The target is the myelin protein zero-like 1-like protein from Percomorphaceae, a large group of ray-finned fishes; the stretch used here may be only one domain of it. Its relatives are cell-surface proteins with an immunoglobulin-like domain outside the cell.

Target sequence: VTNAFPDTILSFLFSHQTVTGPACAITIYADSEVIVQNGTTAVLRCTFDSSEVVTKATSVSWTFQSNQPDSFGFILYFSDGKAYPGQEEFKHRVQFVGDINKKDASIQLSPAQFSDNGTFFCDVKNPPDVSGTQGRTELRVVQK

The site is mostly a face of β-strands with loops at its edges. Its greasy centre is aromatic: Phe72, Phe74, Tyr77 and Tyr84 of the target, with Leu76 nearby. Around that centre lie charged residues, namely Asp70, Asp80 and Glu89 on the acidic side and Lys56, Lys82 and Lys125 on the basic side. Pro69, Ser71 and Gln87 sit in the loops.

The binder is an 83-residue minibinder that meets this face with two helices. In helix 1, Ile11 and Met15 lay against the target's aromatic residues, while Trp22, Lys26 and Arg30 reached towards the loop around Asp70 and Glu89. In helix 2, Ile63, Phe66 and Leu70 covered Phe72, Phe74 and Tyr77, and Lys77 paired with Asp80.

Starting binder sequence: DEEEEIFEKLIELLMELQQELWDRLKQRYRRLDQMERQGTSGAERRRLRREKQEVKEKMRMLIKIFTELLQEVAAAKAAEEEQ

The predicted pose of the binder on its target:
């Protein structure tokens, strides 16, 4: 009987250093700008093109940066069919609406608030396709 | 199974830790901002603005570090399940 816990931890520490396969690029597509009215739903598109099929190792990180630093950080992490909410400001307003098996990592933000003005980043890793530029969307929330 | 649960708990712990560190940085930023508004000299305000910028840089670093950690955990989870 092997103790999986130590092997798991050691594999985590060395997996970054022991990857020997060819690094392949992943291309992430996102709208450069999304404009929505305050109180409505913002859809932040993120799709990707990868030479590999989606697996359980595929992960998505959505982060947010604004000019105001207290509206800043992780909004959602998605891995192996589960979404993990990030910061409290977004926790009850963000939803993963993509289909990872169709290479769609899009999220929905509802209701959109003026505090959401800023830049949203979508980062997708689909090992061994881990090299690429994260998607970047400027969200502008306006009054109607 | 038990291995899958351990990795899921690790992801949850990493998300919780980043929230804790984020809250500490946010609190520090708010204190510096309050001090800047109460500042009595231009030199003191400039120093406080620089300190606020340093906190923002730490917030960006926090995102980068945890993004990389989470991705490594996801990869390790997938590799363990293949065994």
């Amino acid at each position: 009987v092997t103790n999986a816990f130590p092997d798991t931890i050691l594999s985590f520490l060395f997996s970054h250093q022991t990857v020997t396969g060819p690094a392949c690029a992943i291309t992430i597509y996102a709208d450069s700008e999304v404009i929505v009215q305050n109180g409505t739903t913002a859809v932040l598109r993120c799709t990707f093109d990868s030479s590999e099929v989606v697996t359980k190792a595929t992960s998505v990180s959505w982060t947010f940066q604004s000019n105001q630093p207290d509206s800043f950080g992780f909004i959602l992490y998605f891995s192996d069919g589960k979404a993990y909410p990030g910061q409290e400001e977004f926790k009850h307003r963000v939803q993963f609406v993509g289909d990872i098996n169709k290479k769609d990592a899009s999220i929905q933000l509802s209701p959109a608030q003026f505090s959401d003005n800023g830049t949203f980043f979508c980062d997708v890793k689909n090992p061994p396709d881990v090299s690429g530029t994260q998607g970047r969307t400027e969200l502008r929330v306006v009054q109607k | 199974d038990e291995e899958e649960e351990i990795f899921e708990k690790l992801i949850e712990l990493l998300m919780e830790l980043q929230q804790e560190l984020w809250d500490r940085l946010k609190q520090r930023y708010r204190r510096l901002d309050q001090m800047e508004r109460q500042g009595t000299s231009g030199a003191e305000r400039r120093r406080l603005r620089r300190e606020k910028q340093e906190v923002k840089e730490k917030m960006r670093m926090l995102i980068k570090i945890f993004t990389e950690l989470l991705q490594e955990v996801a990869a390790a989870k997938a590799a363990e399940e293949e065994q």

All structures here are models, and whether a mutation helped, hurt or did nothing was decided by computation, not by experiment. Each round changed the template, meaning the best design so far.

## Round 1: K56R and R60L

Both positions are in helix 2, near the target's Pro69 and Phe72. In the template, Lys56 only grazed Pro69, and Arg60 had no lasting contact with the target. The pair swapped one basic side chain for another and a charged one for a greasy one.

Together, K56R and R60L probably impaired binding, by a clear margin, so the template stayed as it was. The model did show new contacts: Arg56 hydrogen-bonded to the backbone of Pro69 and touched Phe72, which Leu60 also reached. However, Ile63 lost its contact with Phe72. One possible reason is that the newcomers crowded a good hydrophobic contact, though the pair cannot be separated.

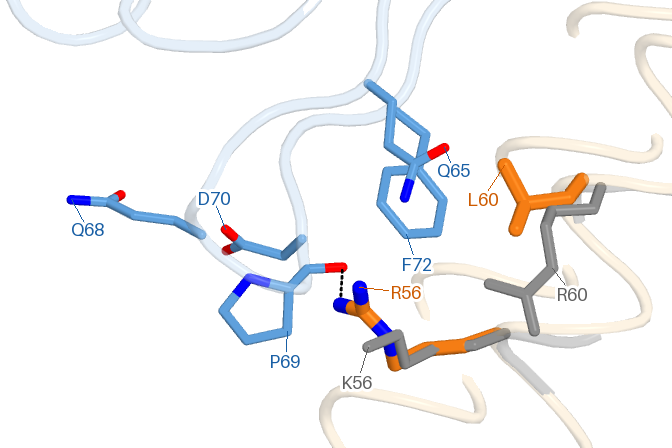
K56R and R60L in helix 2, with the old side chains gray, the new ones orange and the target's Gln65, Gln68, Pro69, Asp70 and Phe72 blue. Only one of the repeated predictions is pictured each time, with dashes for its possible hydrogen bonds; some don't hold up in repeat predictions, and the text doesn't count them.

## Round 2: I11M

Ile11 sits in helix 1, where it rested against the target's Tyr77 and Tyr84. Methionine is also hydrophobic, but longer and more flexible.

Summary line: I11M and predicted binding to the target. Direction: clearly downward. The template was kept. Met11 still touched both tyrosines, but its neighbours rearranged: Glu12 lost Tyr84, Met15 exchanged Tyr77 for Tyr84, and Ile63 lost Gly73. A flexible side chain may simply have filled this spot less well than the compact isoleucine.

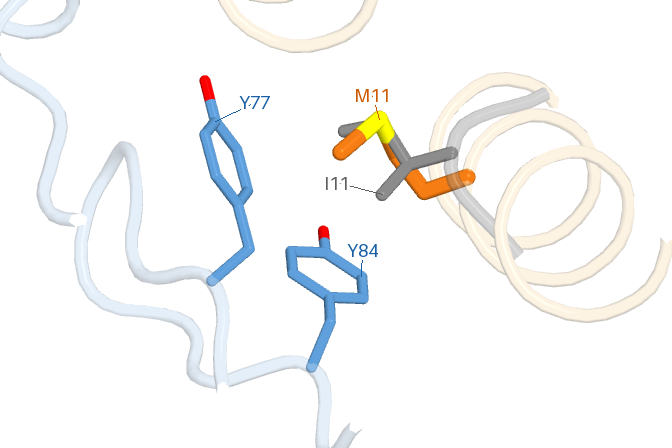
I11M beside the target's Tyr77 and Tyr84.

## Round 3: K56Q

This mutation returned to Lys56, still only grazing Pro69, and replaced its positive charge with a neutral polar group.

Engagement of the target by the K56Q variant was predicted to wane, again clearly, and the template did not change. Gln56 gained a hydrogen bond to the backbone of Pro69, so the listed contacts alone do not explain the loss. The missing positive charge, in a region that includes the target's Asp70, may have mattered more than the new bond.

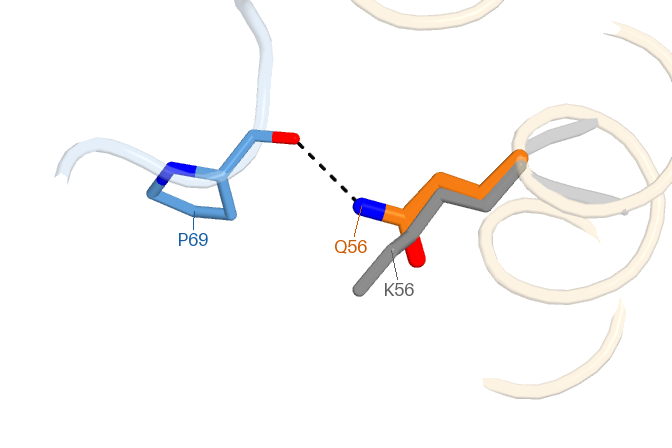
K56Q next to the target's Pro69.

## Round 4: I63V

Ile63 is in the middle of helix 2, where it lay against the target's Phe72 and Gly73. Valine keeps the branched, hydrophobic character but is one carbon smaller.

Carrying I63V, the binder was expected to attach to the target more firmly, by a clear margin, and this variant became the new template. Val63 touched the same two residues as before, so the contact pattern does not account for the gain. A slightly smaller side chain may have fitted better against this part of the strand.

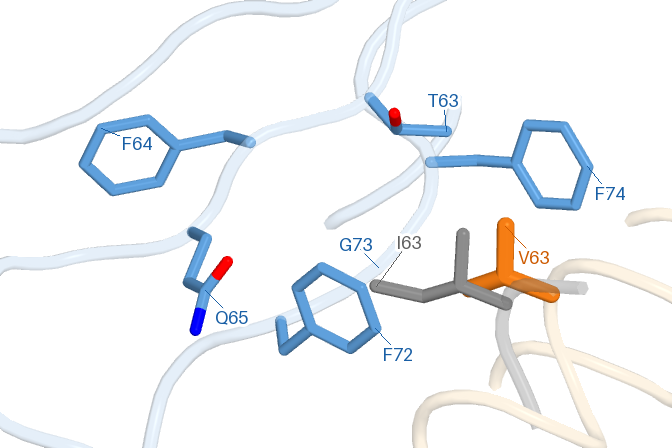
I63V against the target's Thr63, Phe64, Gln65, Phe72, Gly73 and Phe74.

## Round 5: I11V, E12A, L69I and L70M

Four mutations came together, two in each helix. Ile11 touched Tyr77 and Tyr84, and Glu12 touched Tyr84. In helix 2, Leu69 met the target's Leu13, while Leu70 covered Phe74 and Tyr77 and its backbone hydrogen-bonded to Tyr77.

The set probably impaired binding severely, and the template stood. The model could not place the variant with any confidence, so no new contacts can be read from it. All four residues had touched the target, and changing them at once may have weakened too much of the hydrophobic contact. Which mutation did most harm is unknown.

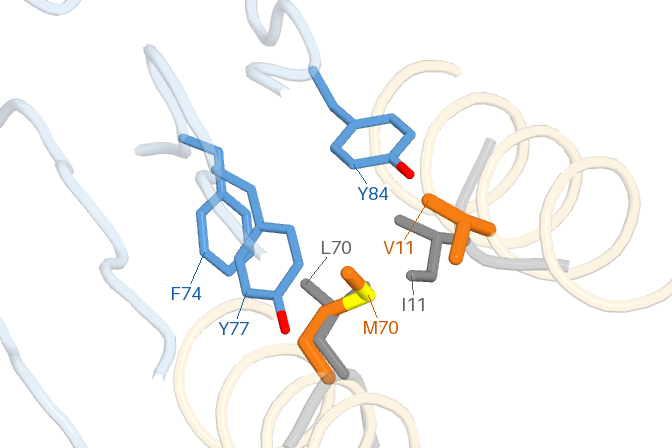
L70M and I11V near the target's Phe74, Tyr77 and Tyr84.

## Round 6: I11M, Q19A, T67M and L69I

I11M came back with three companions. Gln19, in helix 1, hydrogen-bonded to the backbone of Gln87 on the target. Thr67, in helix 2, brushed Ser61, Phe74 and Asp123, and Leu69 touched Leu13.

Summary line: the four mutations and predicted binding to the target. Direction: downward, plainly so. The template was retained. Met11 kept both tyrosines and Met67 reached Ser61, but Ala19 and Ile69 no longer held the target. Tyr29 also lost Pro69, and Phe66 lost Phe74. The larger Met67 did not appear to make up for these losses, although the round cannot say which mutation was to blame.

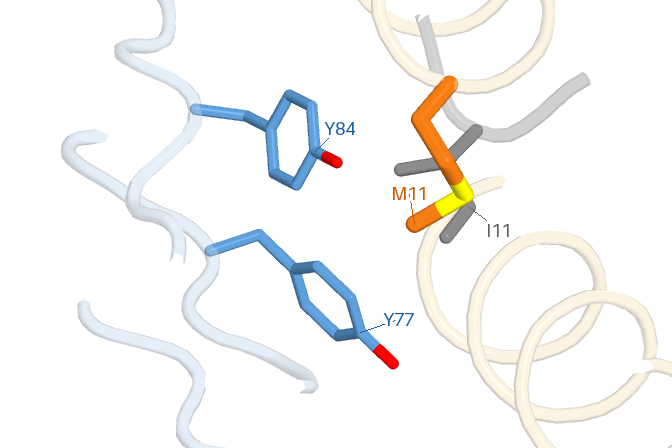
I11M beside the target's Tyr77 and Tyr84.

## Round 7: Q19A and A74V

Gln19 still had its hydrogen bond to the backbone of Gln87. Ala74, in helix 2, made only faint contact with the target's Lys56, Ala57, Tyr77 and Ser79.

Engagement of the target by the Q19A and A74V variant was predicted to intensify, clearly, and it became the template. Ala19 was left with only a slight touch on Gly86, while Val74 settled against Ala57 and Tyr77. Some contacts disappeared elsewhere, including the hydrogen bond from the backbone of Leu70 to Tyr77. The extra hydrophobic surface of Val74 is a plausible source of the gain, but the two mutations were not tested apart.

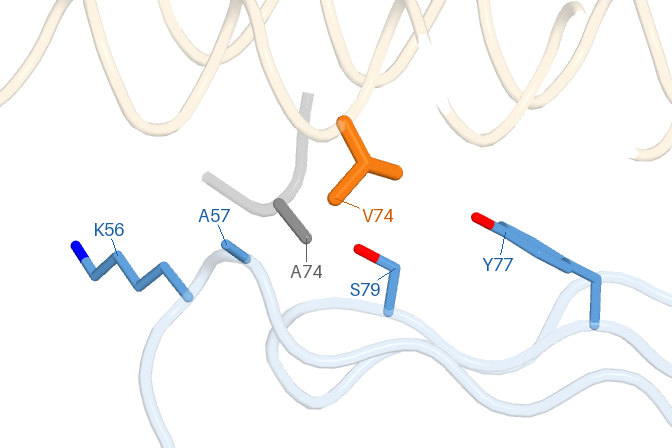
A74V among the target's Lys56, Ala57, Tyr77 and Ser79.

## Round 8: Q18M, R60N, A79M and E80G

Gln18, in helix 1, lay against the target's Phe74, and Arg60 now rested on Phe72. Ala79 and Glu80, further along helix 2, had no steady contact with the target.

Carrying these four mutations, the binder was expected to attach far less firmly, so the template was kept. Met18 held on to Phe74, but Asn60 scarcely reached Phe72, and the whole binder moved on the target. Met59 lost Ser71 and Val63 lost Gly73. Glycine is known to loosen helices, so E80G may have contributed, but the bundle hides each mutation's share.

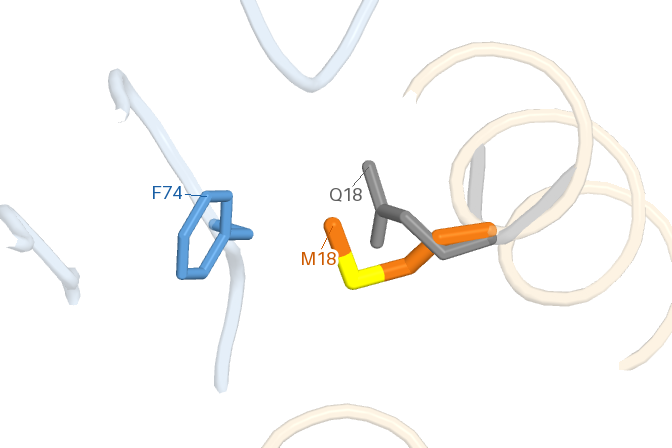
Q18M at the target's Phe74.

## Round 9: M59Q

Met59 is in helix 2, where it touched the target's Ser71. Glutamine is similar in length but polar.

M59Q probably made little or no difference to binding, and the template was left unchanged. Gln59 kept Ser71 and added a hydrogen bond to the backbone of Phe72. The new polar contact may have roughly balanced the loss of a greasy side chain.

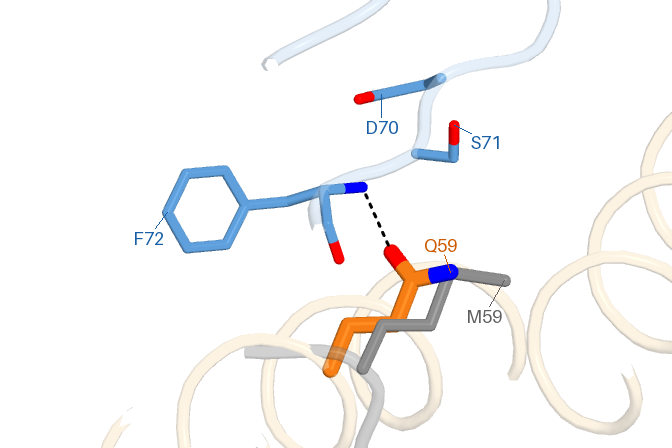
M59Q near the target's Asp70, Ser71 and Phe72.

## Round 10: M15V, K56S, R60K and E80S

Met15, in helix 1, touched Phe74, Tyr77 and Tyr84. Lys56 now formed a salt bridge with the target's Asp70, and Arg60 lay on Phe72. Glu80 had no steady contact.

Summary line: the four mutations and predicted binding to the target. Direction: steeply downward. The template remained in place. Val15 kept only Tyr84, and Ser56 lost the salt bridge, while Lys60 still touched Phe72. The shorter side chains at positions 15 and 56 probably gave up useful contact, though the two effects cannot be told apart.

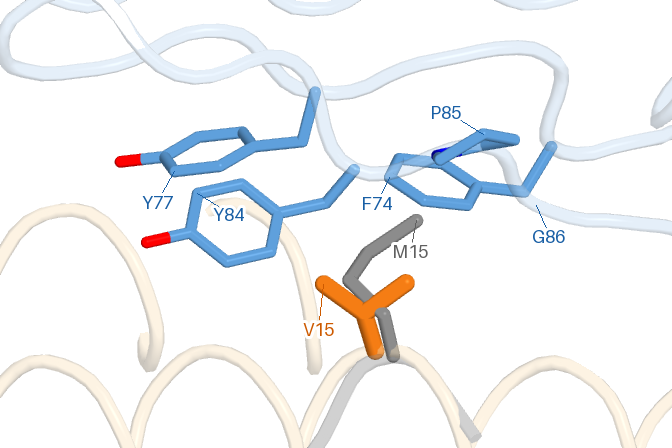
M15V facing the target's Phe74, Tyr77, Tyr84, Pro85 and Gly86.

## Round 11: F7H, W22S, Q38R and M59R

Trp22, in helix 1, hydrogen-bonded to the backbone of Phe72 and rested against Gln87 on the target. Met59 touched Ser71. Phe7 and Gln38, both in helix 1, had no steady contact.

Engagement of the target by this variant was predicted to persist, about unchanged, so the template was not replaced. Ser22 kept the hydrogen bond to the backbone of Phe72 but lost Gln87. Arg59 formed a salt bridge with Asp70, and Lys26 and Tyr29 gained contacts in the same loop. The new charge pairing may have offset the loss of the large tryptophan.

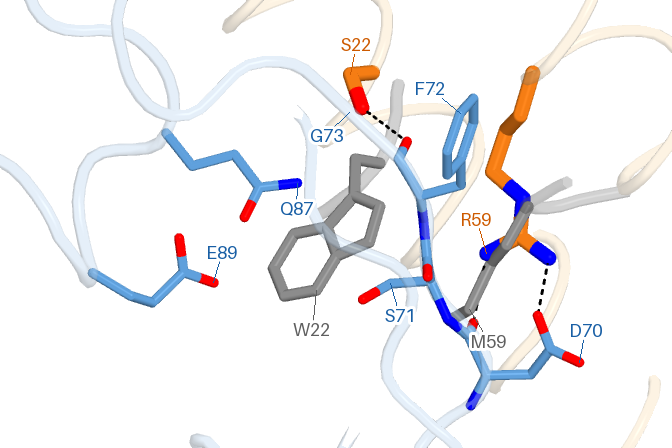
W22S and M59R near the target's Asp70, Ser71, Phe72, Gly73, Gln87 and Glu89.

## Round 12: I6L, I11M, A79S and Q83A

Only Ile11 among these four touched the target, resting as before on Tyr77 and Tyr84. Ile6 is in helix 1, Ala79 in helix 2, and Gln83 at the very end of the chain.

Carrying this set, the binder was expected to attach clearly less firmly, and the template was kept. Met11 still met both tyrosines, but the binder sat differently. Glu12 gained a salt bridge with the target's Lys82, whereas Lys77 lost its own with Asp80 and Val74 lost Tyr77. Those two losses may have outweighed the gain.

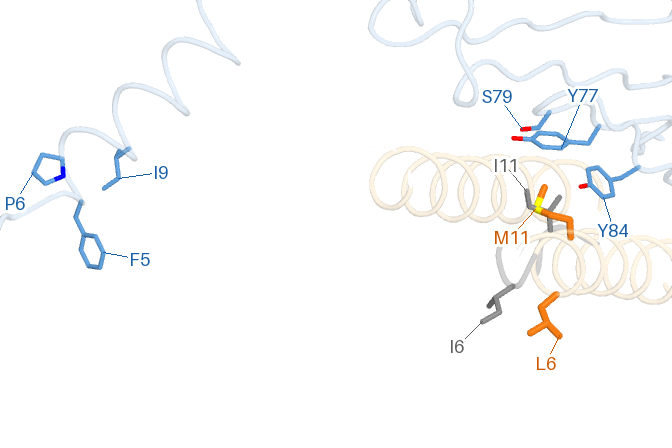
I11M and I6L near the target's Phe5, Pro6, Ile9, Tyr77, Ser79 and Tyr84.

## Round 13: I11M and Q71H

Ile11 kept its place on the two tyrosines. Gln71, in helix 2, lay against the target's Lys125. Histidine is aromatic and still polar.

I11M with Q71H probably impaired binding, and by a large margin, so the template stayed. His71 made several new contacts, including hydrogen bonds to Ser59 and Tyr77. Yet the binder moved, and its Lys56 lost the salt bridge with Asp70. The loss of that charge pair may have cost more than the new bonds returned.

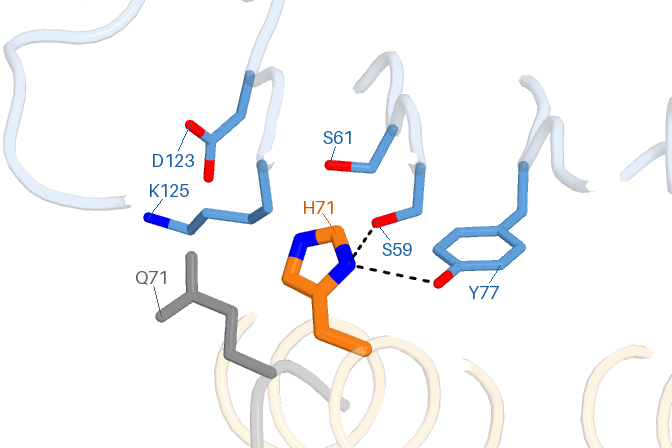
Q71H among the target's Ser59, Ser61, Tyr77, Asp123 and Lys125.

## Round 14: Q18R and L70A

Gln18 rested on the target's Phe74, and Leu70 on Tyr77. One mutation introduced a positive charge and the other removed most of a hydrophobic side chain.

Summary line: Q18R with L70A and predicted binding to the target. Direction: sharply downward. The template was unchanged. The model gave no trustworthy placement, so the new contacts are unknown. Alanine is probably too small to replace what Leu70 offered the tyrosine, but Q18R may have done harm as well.

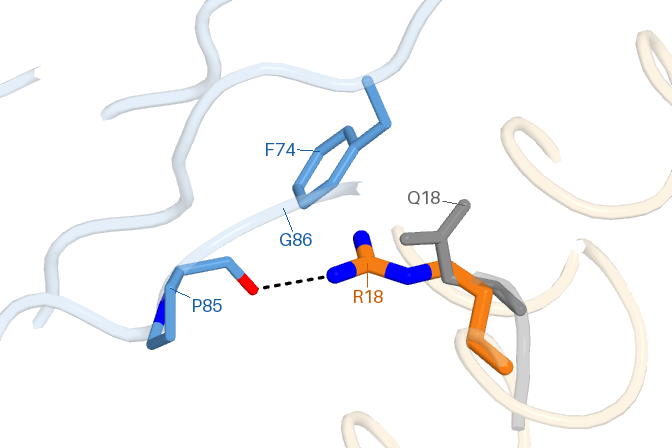
Q18R near the target's Phe74, Pro85 and Gly86.

## Round 15: Q71H

Here the histidine was tried alone, replacing Gln71 and its contact with Lys125.

Engagement of the target by the Q71H variant was predicted to wane severely, and the template was kept. His71 held Lys125 and gained Ser59, including a hydrogen bond, so its own contacts do not explain the drop. Elsewhere, the binder's Lys56 lost its salt bridge with Asp70, and Lys77 lost its own with Asp80. Losing both charge pairs is a likely part of the reason.

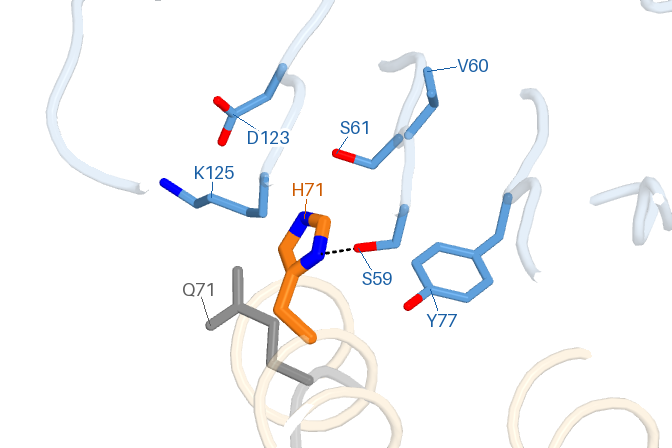
Q71H near the target's Ser59, Val60, Ser61, Tyr77, Asp123 and Lys125.

## Round 16: F7H, W22S, M59Q and R60T

Two mutations met earlier, W22S and M59Q, joined F7H and R60T. Trp22 hydrogen-bonded to the backbone of Phe72 and touched Gln87, Met59 touched Ser71, and Arg60 lay on Phe72. Phe7 had no steady contact.

Carrying these four, the binder was expected to attach clearly more firmly, and it became the template. Ser22 now hydrogen-bonded to Gln87, and Gln59 to the backbone of Asp70 while also touching Phe72. Thr60 made only slight contact. The binder settled into a new position in which Lys26 reached Asp70 and Ser71 and Tyr29 reached Pro69, although Lys56 lost Asp70. Small polar side chains may suit this polar loop, but M59Q alone had changed little, so the gain belongs to the set.

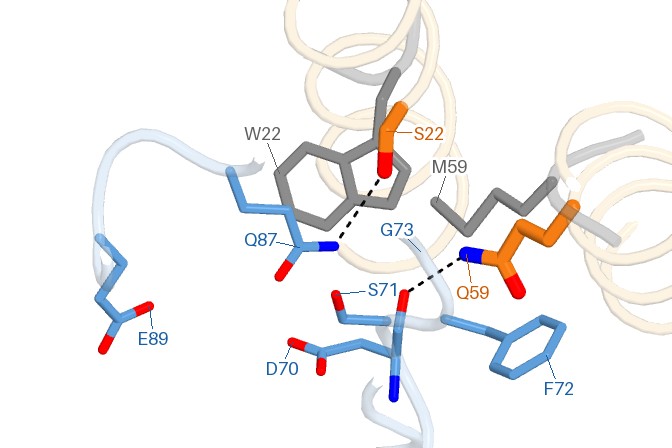
W22S and M59Q near the target's Asp70, Ser71, Phe72, Gly73, Gln87 and Glu89.

## Round 17: Q18L

Gln18 still lay against Phe74. Leucine is similar in size but purely hydrophobic.

Q18L probably impaired binding, by a large margin, and the template was retained. Leu18 kept Phe74, so its own contact does not explain the result. Around it, Ser22 lost its hydrogen bond to Gln87 and Gln59 lost the one to the backbone of Asp70, although Asp23 gained one to Gln87. The disturbed polar contacts may account for part of the drop.

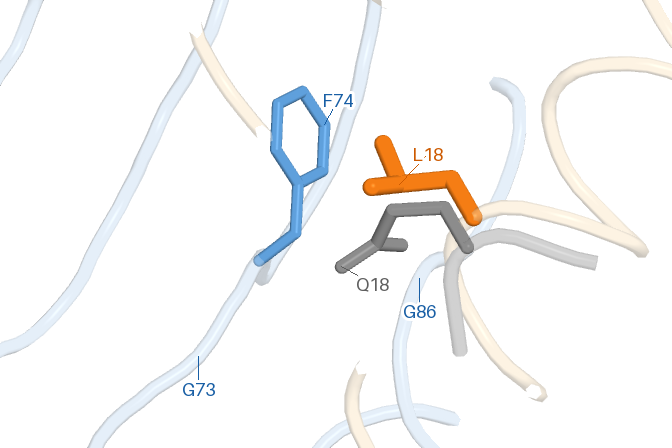
Q18L near the target's Gly73, Phe74 and Gly86.

## Round 18: E4I, M15Y, Y29F and F66L

Glu4, in helix 1, sat near the target's Asp80, an unfavourable pairing of like charges. Met15 touched Phe74, Tyr77 and Tyr84, Tyr29 touched Pro69 and Asp70, and Phe66, in helix 2, brushed Phe74.

Summary line: the four mutations and predicted binding to the target. Direction: far downward. The template was kept. The binder moved, and Tyr15 left all three aromatic residues for Pro85 and Gly86. Phe29 kept its contacts, but Lys26 and Arg30 lost Asp70. Tyrosine's bulk may not have fitted where the slimmer methionine had, though the other mutations could have contributed.

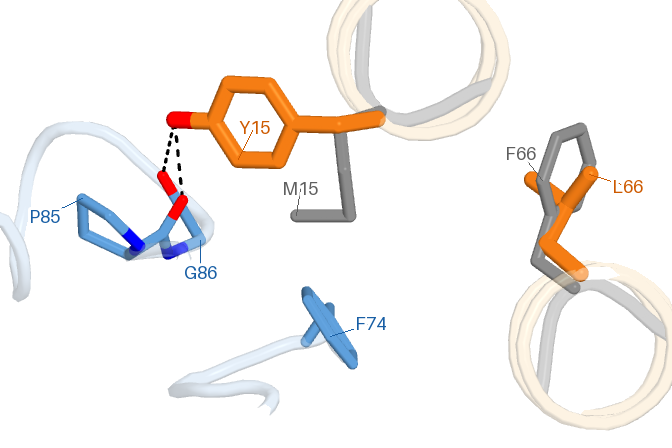
M15Y and F66L near the target's Phe74, Pro85 and Gly86.

## Round 19: Q71H

The same histidine was tried once more, now in the template from round 16. Gln71 again lay against Lys125.

Engagement of the target by the Q71H variant was predicted to persist, about unchanged, so the template was kept. His71 made only light contact with Tyr77 and Lys125. This time no salt bridge was seen to break, which may be why the same mutation cost so little here.

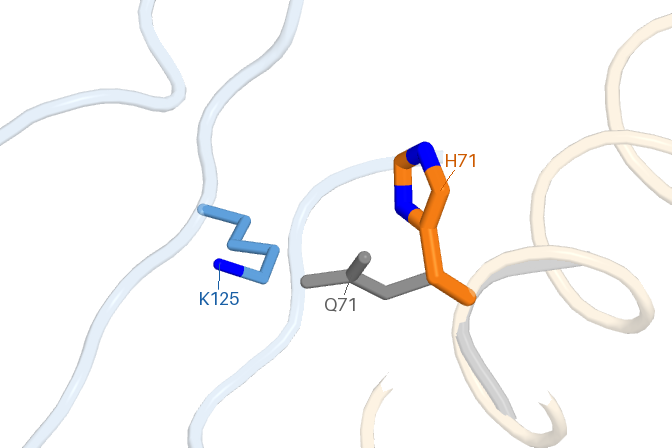
Q71H at the target's Lys125.

## The best design and what this target wants

The best design overall was the template from round 16, predicted to bind far better than the starting binder. It carried I63V, Q19A, A74V, F7H, W22S, M59Q and R60T.

Final binder sequence: DEEEEIHEKLIELLMELQAELSDRLKQRYRRLDQMERQGTSGAERRRLRREKQEVKEKQTMLVKIFTELLQEVVAAKAAEEEQ

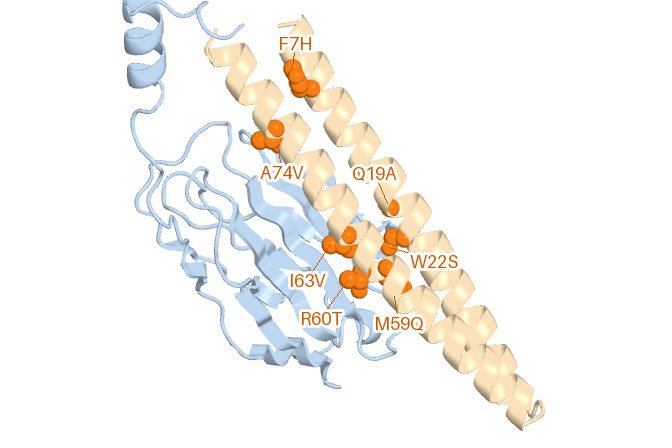
The whole final complex, with the target pale blue, the binder pale orange and the side chains that differ from the start shown as orange spheres.

The predictions favor a compact hydrophobic core facing the target's aromatic strands. Ile11, Met15, Val63, Leu70 and Val74 supply it. At position 11, methionine lowered the prediction alone and was present in three other sets that fell. At position 63, valine alone was favored over isoleucine. Valine at 74 came with a gain, but only alongside Q19A. Replacements at 15 and 70 appeared only in sets that fell, so caution there is sensible rather than proven.

Beside this core, position 18 favors glutamine: leucine alone was strongly disfavored, even though it kept its contact with Phe74. Near the loop from Pro69 to Phe72 and Gln87, polar side chains such as Ser22 and Gln59 look well suited, although their benefit appeared only as part of a set.

Charge matters at the rim. In the final model, Arg30 pairs with Asp70, Lys26 with Glu89 and Lys77 with Asp80, so basic side chains are the natural choice there, though none of these three was itself mutated. Lysine is also favored at position 56, where no replacement helped. Glu4 and Glu8 still sit near Asp80, which looks unfavourable, but the one set that removed Glu4 fared much worse.

What to avoid, then, is a flexible side chain at 11, a greasy one at 18, and any change that costs the salt bridges at the rim. Position 71 adds a warning: the same histidine was strongly disfavored in one template and nearly neutral in another, so a mutation is best judged again whenever its surroundings change.